# Side-chain swaps in a minibinder against a PaaI family thioesterase

The target is a bacterial thioesterase of the PaaI family. Its site comprises strand residues, a neighboring loop and a C-terminal stretch of helix and loop, all engaged by an 85-residue minibinder. Nothing here is measured: every structure and every effect on binding is a prediction.

Target sequence: MAEEKNDMEENSTEIKINVEACPTINTEICGNITETDENKANLQLKITSELISDSEGLAHNGFIYSAGAYVAQVAINKKNTCVIGSRTSFFAPAKIGDIISFEATAKFDNSKKREVLVKAYIREVCVFEGIFYVLVTDEHILKMQKSELAKYQSKKQE

Starting binder sequence: MTKEELDAFYEKLDEASFSSLEEEAAFEEENRDRLIDLAKYLLNDPDSDVQILLTSKGDLYLIADRPEYPFVVIFIPKENLPRLQ

Predicted starting complex, target first:
């Protein structure tokens, strides 16, 4: 009887974590940032009924990926960031009711492209790992134009 | 630069680690010609998947993806874009 409703969300709202990346993200789907530091971020994702893929309660790995990408961008914590690629592995399934803890560590290799290692755990079991390649730009990516490669390519390449 | 020198420079860029923004800026200034040469090479390299983004100010981001050295990014200021031809 009586699991206390210990609402972790109230504790999260009392912590003044400055999250600049992805400012309108849906945290109920992508998880809640629990810590930020220089080149680091932590996130928790609770697997709710909205994140499962079948009647057995299997979490869809796409939502785990989304949380990984989100925490990776927060490890850099700049508004003008975009995940441009990743290498990911899912080591164990997650199910409804699980709380997944994500830890992101960004390498500082240059100012324009960052690599962020993300590991995710249910308790002590690693369920997900990813390397996220994050483009950092000086303006919003939707204001930038994709240019035709042919404009800059040598015609003598034949 | 030779193909071998350009491939070595690409690899060096992929592995580069700077301790500060000032160190990175100094590297980019010292290597401006090599970065432009590499950008020209990558634009015509069939082994590289290349994308180009232009900022509203006309500056260029070149994003190259190779199997062993993914997502090398080269920034080319607007004033240097004619040199890509």
């Amino acid at each position: 009887m009586a699991e206390e409703k210990n609402d972790m969300e109230e504790n999260s709202t009392e912590i003044k974590i400055n999250v600049e990346a992805c400012p309108t993200i849906n945290t109920e789907i992508c998880g809640n940032i629990t810590e930020t530091d220089e080149n680091k971020a932590n996130l928790q994702l609770k697997i709710t009924s909205e994140l499962i893929s079948d009647s057995e309660g299997l979490a869809h790995n796409g939502f785990i990926y989304s949380a990984g990408a989100y925490v990776a961008q927060v490890a850099i914590n700049k508004k003008n960031t975009c995940v441009i690629g990743s290498r990911t592995s899912f080591f164990a399934p997650a199910k409804i009711g699980d709380i997944i803890s994500f830890e992101a560590t960004a390498k500082f290799d240059n100012s324009k492209k960052r690599e962020v290692l993300v590991k995710a755990y249910i308790r002590e079991v690693c369920v997900f790992e990813g390397i996220f390649y994050v483009l950092v730009t000086d303006e919003h990516i939707l204001k930038m134009q994709k240019s035709e490669l042919a404009k800059y390519q040598s015609k003598k390449q034949e | 630069m030779t193909k071998e020198e350009l491939d070595a420079f690409y690899e060096k860029l992929d592995e580069a680690s700077f301790s500060s923004l000032e160190e990175e800026a100094a590297f980019e200034e010292e290597n401006r010609d090599r970065l432009i040469d590499l950008a020209k090479y990558l634009l015509n390299d069939p082994d590289s998947d290349v994308q180009i983004l232009l900022t509203s100010k006309g500056d260029l981001y070149l994003i190259a993806d190779r199997p062993e050295y993914p997502f090398v990014v080269i920034f080319i200021p607007k004033e240097n874009l004619p040199r890509l031809q």

Each step makes one or more swaps in the binder, starting from the best design so far, and is judged against that design.

## The target's strand face and C-terminal stretch

F71Y appears to have essentially no effect on predicted binding. Binder F71 sits in a loop and rests against target I84, G85, K113 and Y133. Tyrosine keeps all of these but K113, and its hydroxyl finds no hydrogen-bond partner on the target. The swap is not kept.

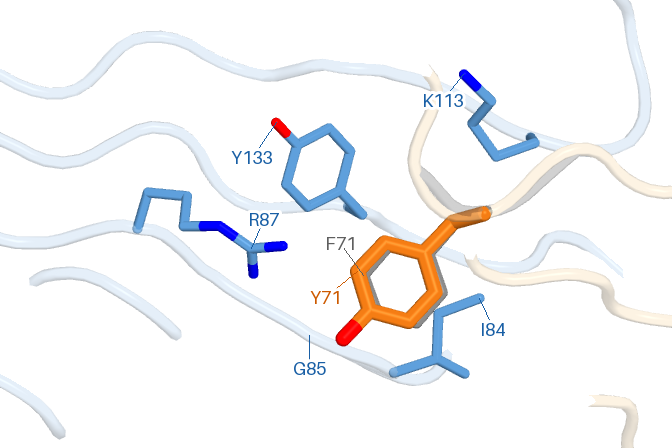
F71Y is shown with target I84, G85, R87, K113 and Y133, with the old side chain gray, the new one orange and target residues blue. Throughout, dashed lines are the polar contacts of just the one model drawn; a bond that most other predictions lack is treated as absent in the text.

Binding-wise, the L53T variant is predicted to be impaired. L53, in the binder's first strand, lies against target I141, M144 and K146, whereas threonine only grazes M144, Q145 and L149. Some contacts form elsewhere, but the backbone pairing of binder I52 with target S147 is lost, as are hydrogen bonds to target Q153 and S154. A short, polar side chain probably fills this largely nonpolar patch poorly. Leucine stays.

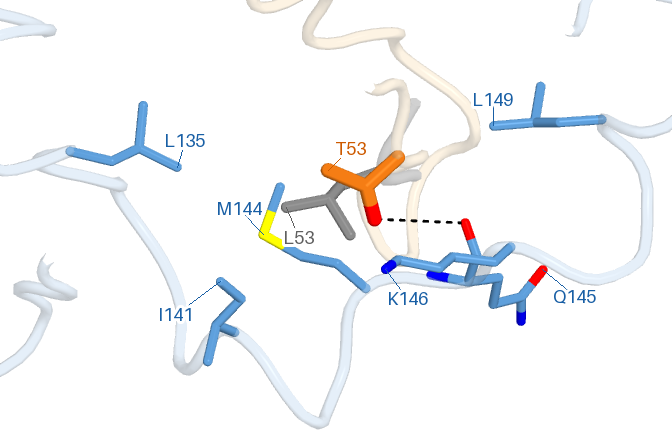
L53T is shown with target L135, I141, M144, Q145, K146 and L149.

## The target loop and adjoining strands

Predicted binding to the target under D14A is improved. D14, in the binder's first helix, forms a salt bridge with target K113 but also lies near the like charge of target E115. Alanine has neither interaction and hydrogen-bonds to K113 through its backbone. Binder E15 gains a backbone hydrogen bond to target K107, and binder F18 to target D109 and N110, while binder T55, Y61 and I63 each give up a contact. Relief of repulsion and better seating of the target loop may outweigh the lost salt bridge. D14A is carried forward.

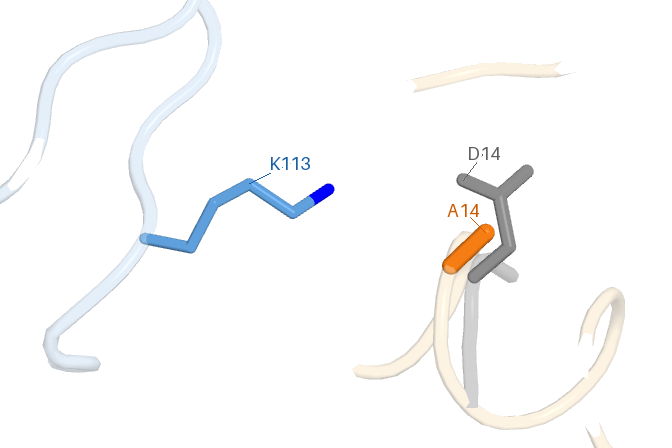
D14A is shown with target K113.

F71Q appears to impair predicted binding severely. In the best design so far, binder F71 covers target I84, G85, R87 and Y133. Glutamine still touches I84 and Y133 and adds a hydrogen bond to the I84 backbone, but leaves G85 and R87. The salt bridge from binder D65 to target R87 also disappears, along with contacts from binder A14 and E24. A polar amide seems a poor substitute for nonpolar cover here, and the swap is dropped.

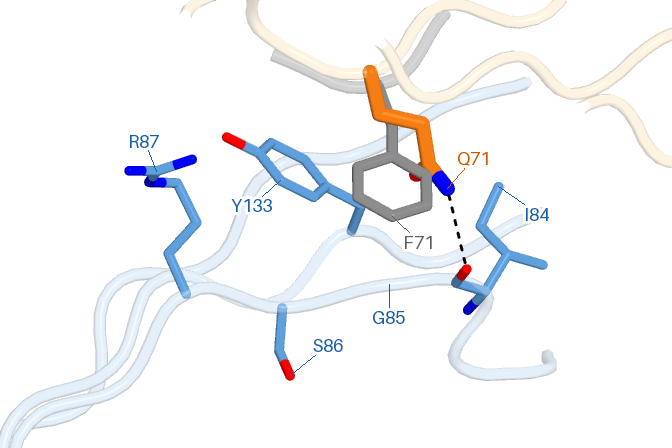
F71Q is shown with target I84, G85, S86, R87 and Y133.

Binding-wise, the E24I variant is predicted to be greatly impaired. E24, in the binder's second helix, lies along target S111 and K112, hydrogen-bonds to the K112 backbone and pairs with that lysine's charge. Isoleucine can supply neither polar interaction, which plausibly explains the loss. The variant cannot be placed reliably on the target, so its own contacts are unknown. Glutamate stays.

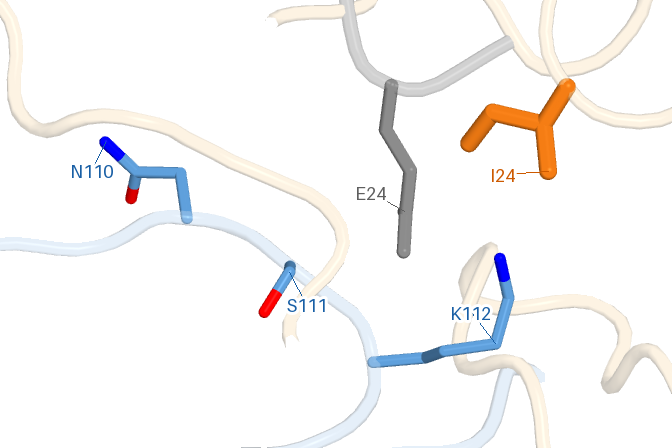
E24I, laid onto the earlier design's pose, is shown with target N110, S111 and K112.

Modelled binding to the target under F71M is improved. Like phenylalanine, methionine in this binder loop contacts target I84, G85 and Y133 and keeps a backbone hydrogen bond to K113, although it no longer touches R87. The contacts alone do not explain the gain. Taken with the tyrosine and glutamine results, it suggests that the patch needs a mostly nonpolar side chain but no ring, and that a flexible one may fit more easily. F71M is carried forward.

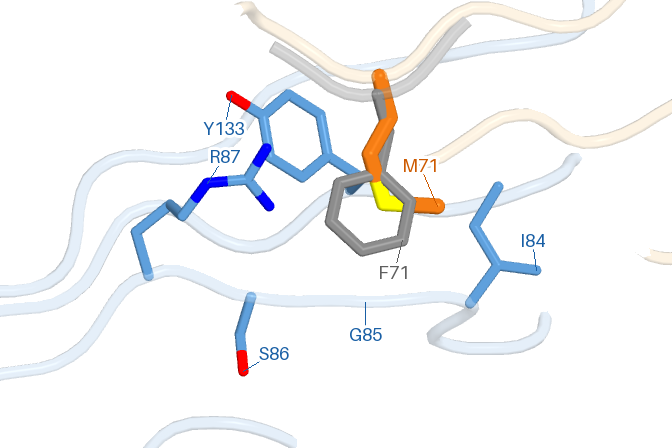
F71M is shown with target I84, G85, S86, R87 and Y133.

F75M appears to leave predicted binding about the same. Both side chains reach from the binder's third strand to target K112, and binder V73 also touches that lysine in the variant. Either nonpolar group can presumably lie along the lysine's hydrocarbon stem. The best design so far retains F75.

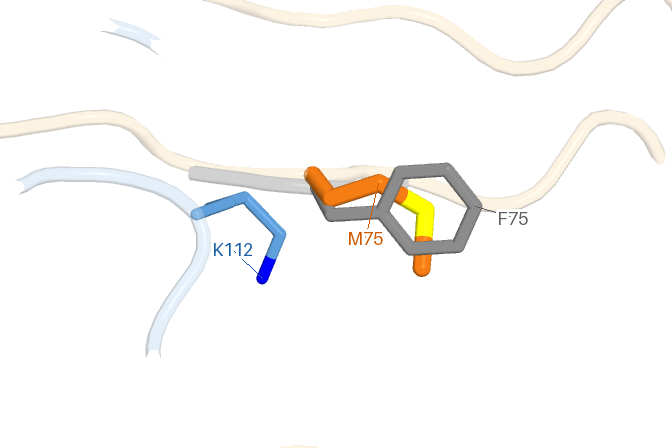
F75M is shown with target K112.

## The binder's first and second strands

Binding-wise, the L53F variant is computed to be impaired. Phenylalanine keeps leucine's contacts with target M144 and K146 but loses I141, and a new contact between binder V50 and target L149 does not compensate. Since threonine also misses I141, the shape needed to reach that residue probably matters as well as hydrophobicity. The swap is dropped.

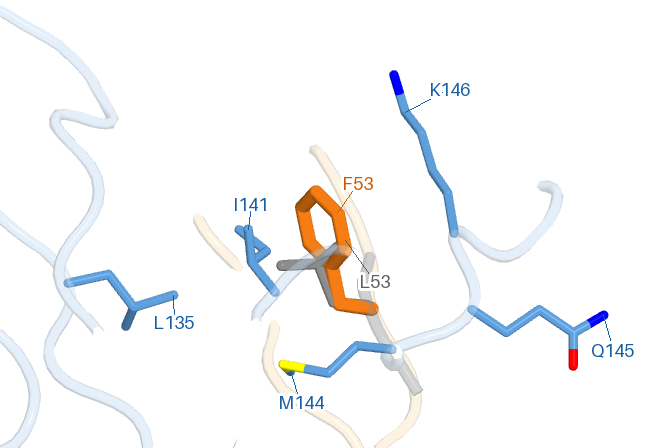
L53F is shown with target L135, I141, M144, Q145 and K146.

Predicted binding to the target under L43M, I52G and Y61I together is improved. In the binder's second helix, M43 reproduces leucine's contact with target Y152 and its backbone hydrogen bond to Q153. In the first strand, G52 keeps the backbone pairing with target S147 but sheds isoleucine's side-chain contacts with S147, L149 and Y152. In the second strand, I61 touches only target M144, where tyrosine also reached K112 and L135.

Meanwhile, binder V50 and L62 settle against target L149, and binder L60 leaves target Y152. Smaller side chains may let the surfaces repack, but no single swap can be credited. All three are carried forward.

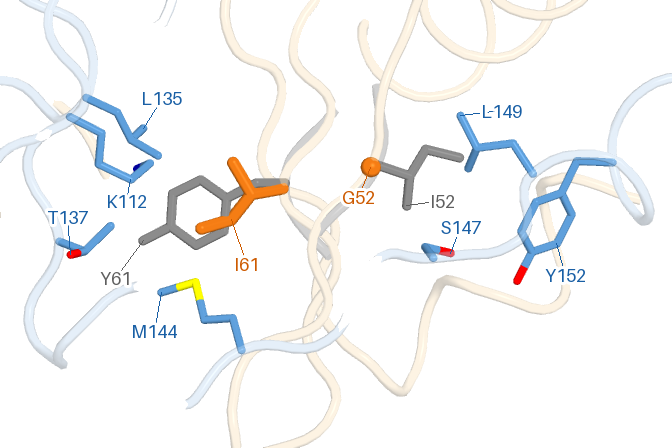
I52G and Y61I are shown with target K112, L135, T137, M144, S147, L149 and Y152.

## Backbone contacts on both sides of the site

F18L appears to impair predicted binding sharply. Binder F18, in a loop, rests on target S111 while its backbone hydrogen-bonds to D109 and N110. Leucine makes only glancing contact with target F108, D109 and N110. The hydrogen bond from binder E15 to target K107 goes too, as does the packing of binder E24 on target K112. The ring may hold this segment where its backbone can meet the target loop. F18 stays.

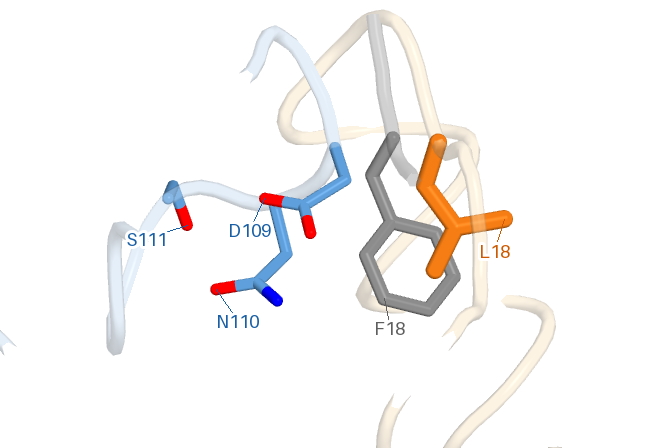
F18L is shown with target D109, N110 and S111.

Binding-wise, the G52K variant is predicted to be impaired. Lysine touches target S147 but loses glycine's backbone pairing with it. Binder M43, N44 and V50 also lose contacts with target Y152, S154 and L149, respectively. Isoleucine supported the same pairing in earlier designs, so bulk alone is an unlikely cause; lysine's length or charge may unsettle the repacked region. G52 stays.

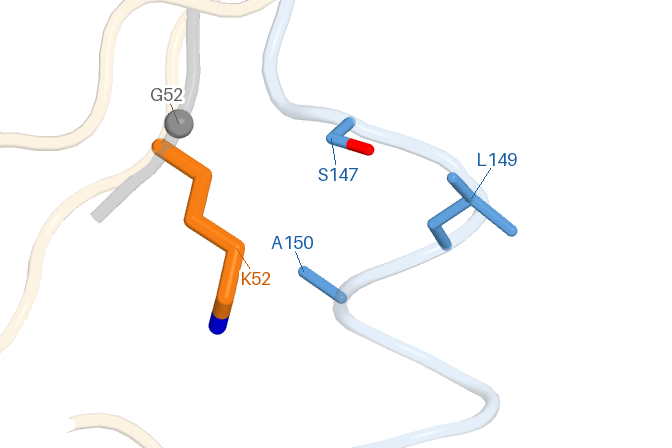
G52K is shown with target S147, L149 and A150.

Modelled binding to the target under N44P, L54V and S56Y together is greatly impaired. In the binder's second helix, P44 loses asparagine's hydrogen bond to the target S154 backbone and scarcely meets that residue. In the first strand, V54 preserves leucine's backbone pairing with target Q145 and its contact with S147. In the following loop, Y56 keeps the backbone hydrogen bond to target E139 but lacks the one from serine's hydroxyl. The lost hydrogen bonds, or helix strain from proline, could be responsible, but the effects cannot be separated. None of these swaps is kept.

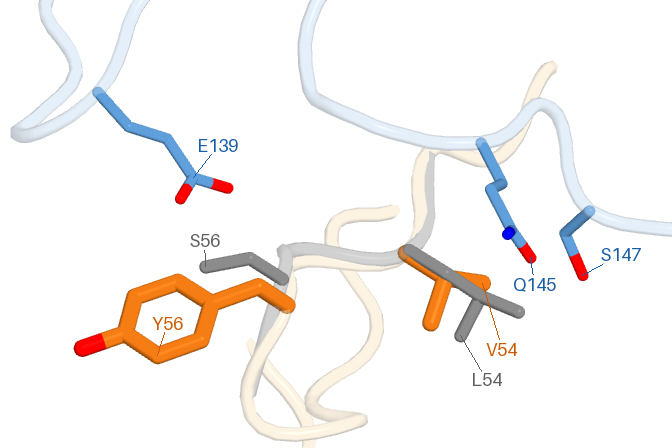
L54V and S56Y are shown with target E139, Q145 and S147.

Y69L appears to make little difference to predicted binding. This binder loop residue hydrogen-bonds to target R87 through its backbone, and leucine does so just as tyrosine does. The side chain seems to contribute little, and the best design so far keeps Y69.

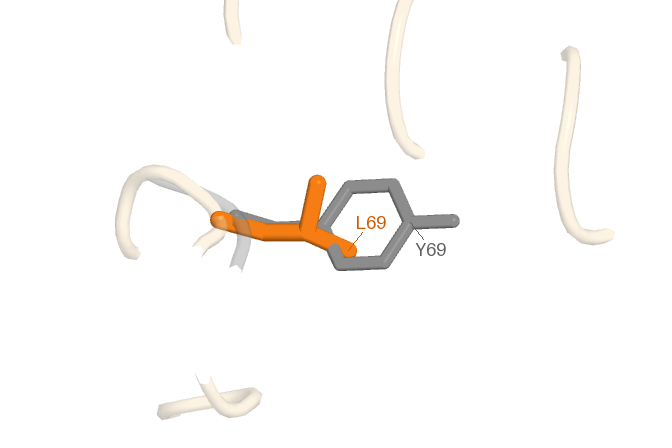
Y69L is shown, with no target residue close enough to be drawn.

Binding-wise, the L53G variant is computed to be impaired. Binder L53 now lies against target I141 and M144, whereas glycine merely brushes M144, Q145 and S147. Neighboring binder L54 also stops packing on target S147. As with threonine and phenylalanine, I141 is left without a partner at this position, a likely common cause. Leucine stays.

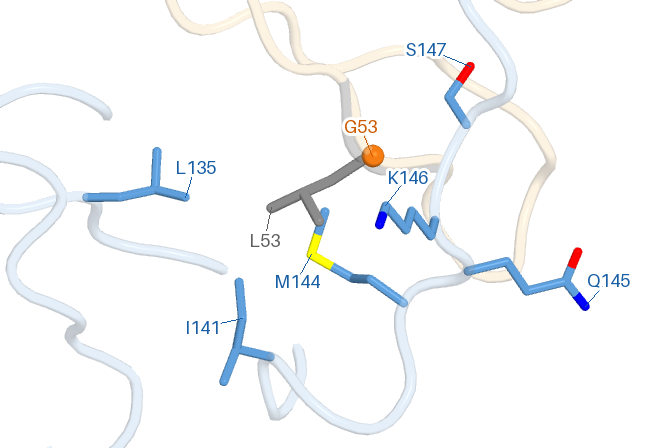
L53G is shown with target L135, I141, M144, Q145, K146 and S147.

Predicted binding to the target under E15P is impaired. Glutamate and proline both make a backbone hydrogen bond to target K107, so the contacts do not account for the result. Proline lacks a backbone NH and may distort the binder's first helix. The swap is dropped.

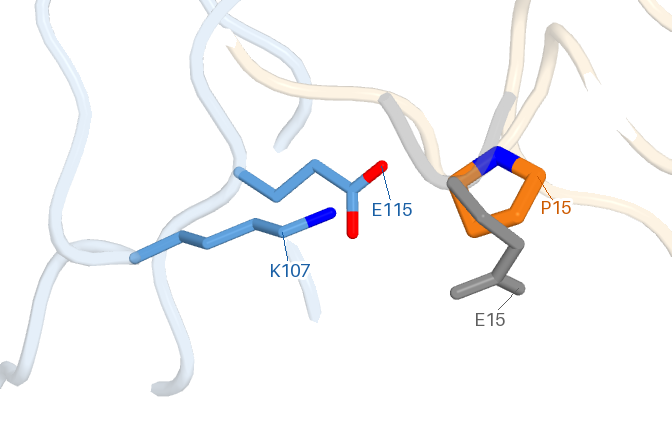
E15P is shown with target K107 and E115.

## What the target favors

The best design overall carries D14A, L43M, I52G, Y61I and F71M. It is predicted to bind far better than the starting design, and its interface is modelled with confidence.

Final binder sequence: MTKEELDAFYEKLAEASFSSLEEEAAFEEENRDRLIDLAKYLMNDPDSDVQGLLTSKGDLILIADRPEYPMVVIFIPKENLPRLQ

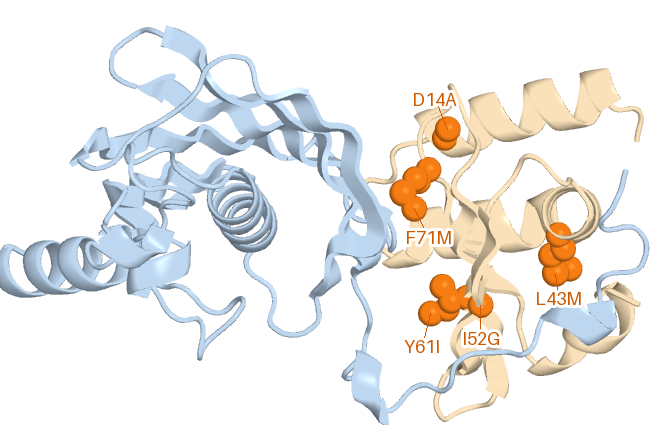
The whole final complex is shown, with the target pale blue, the binder pale orange and side chains that differ from the start as orange spheres.

At the target loop, the predictions favor an aromatic ring at binder position 18, supporting backbone bonds to target D109 and N110, and glutamate at binder position 24, paired with target K112. Alanine is preferred to aspartate at binder position 14, where an acid meets target E115 as well as K113. On the strand face, they favor a nonpolar side chain at binder position 71 against target I84, G85 and Y133, with methionine the best of those tried.

Along the C-terminal stretch, they favor leucine at binder position 53 against target I141 and M144, flanked by backbone pairing with target S147 and Q145. Binder M43, G52 and I61 are favored as a set. Binder positions 69 and 75 tolerate the nonpolar replacements tried.

In the binder, the predictions argue against proline at 15, leucine at 18, isoleucine at 24, lysine at 52, glutamine at 71, smaller or aromatic residues at 53, and the combination of N44P, L54V and S56Y.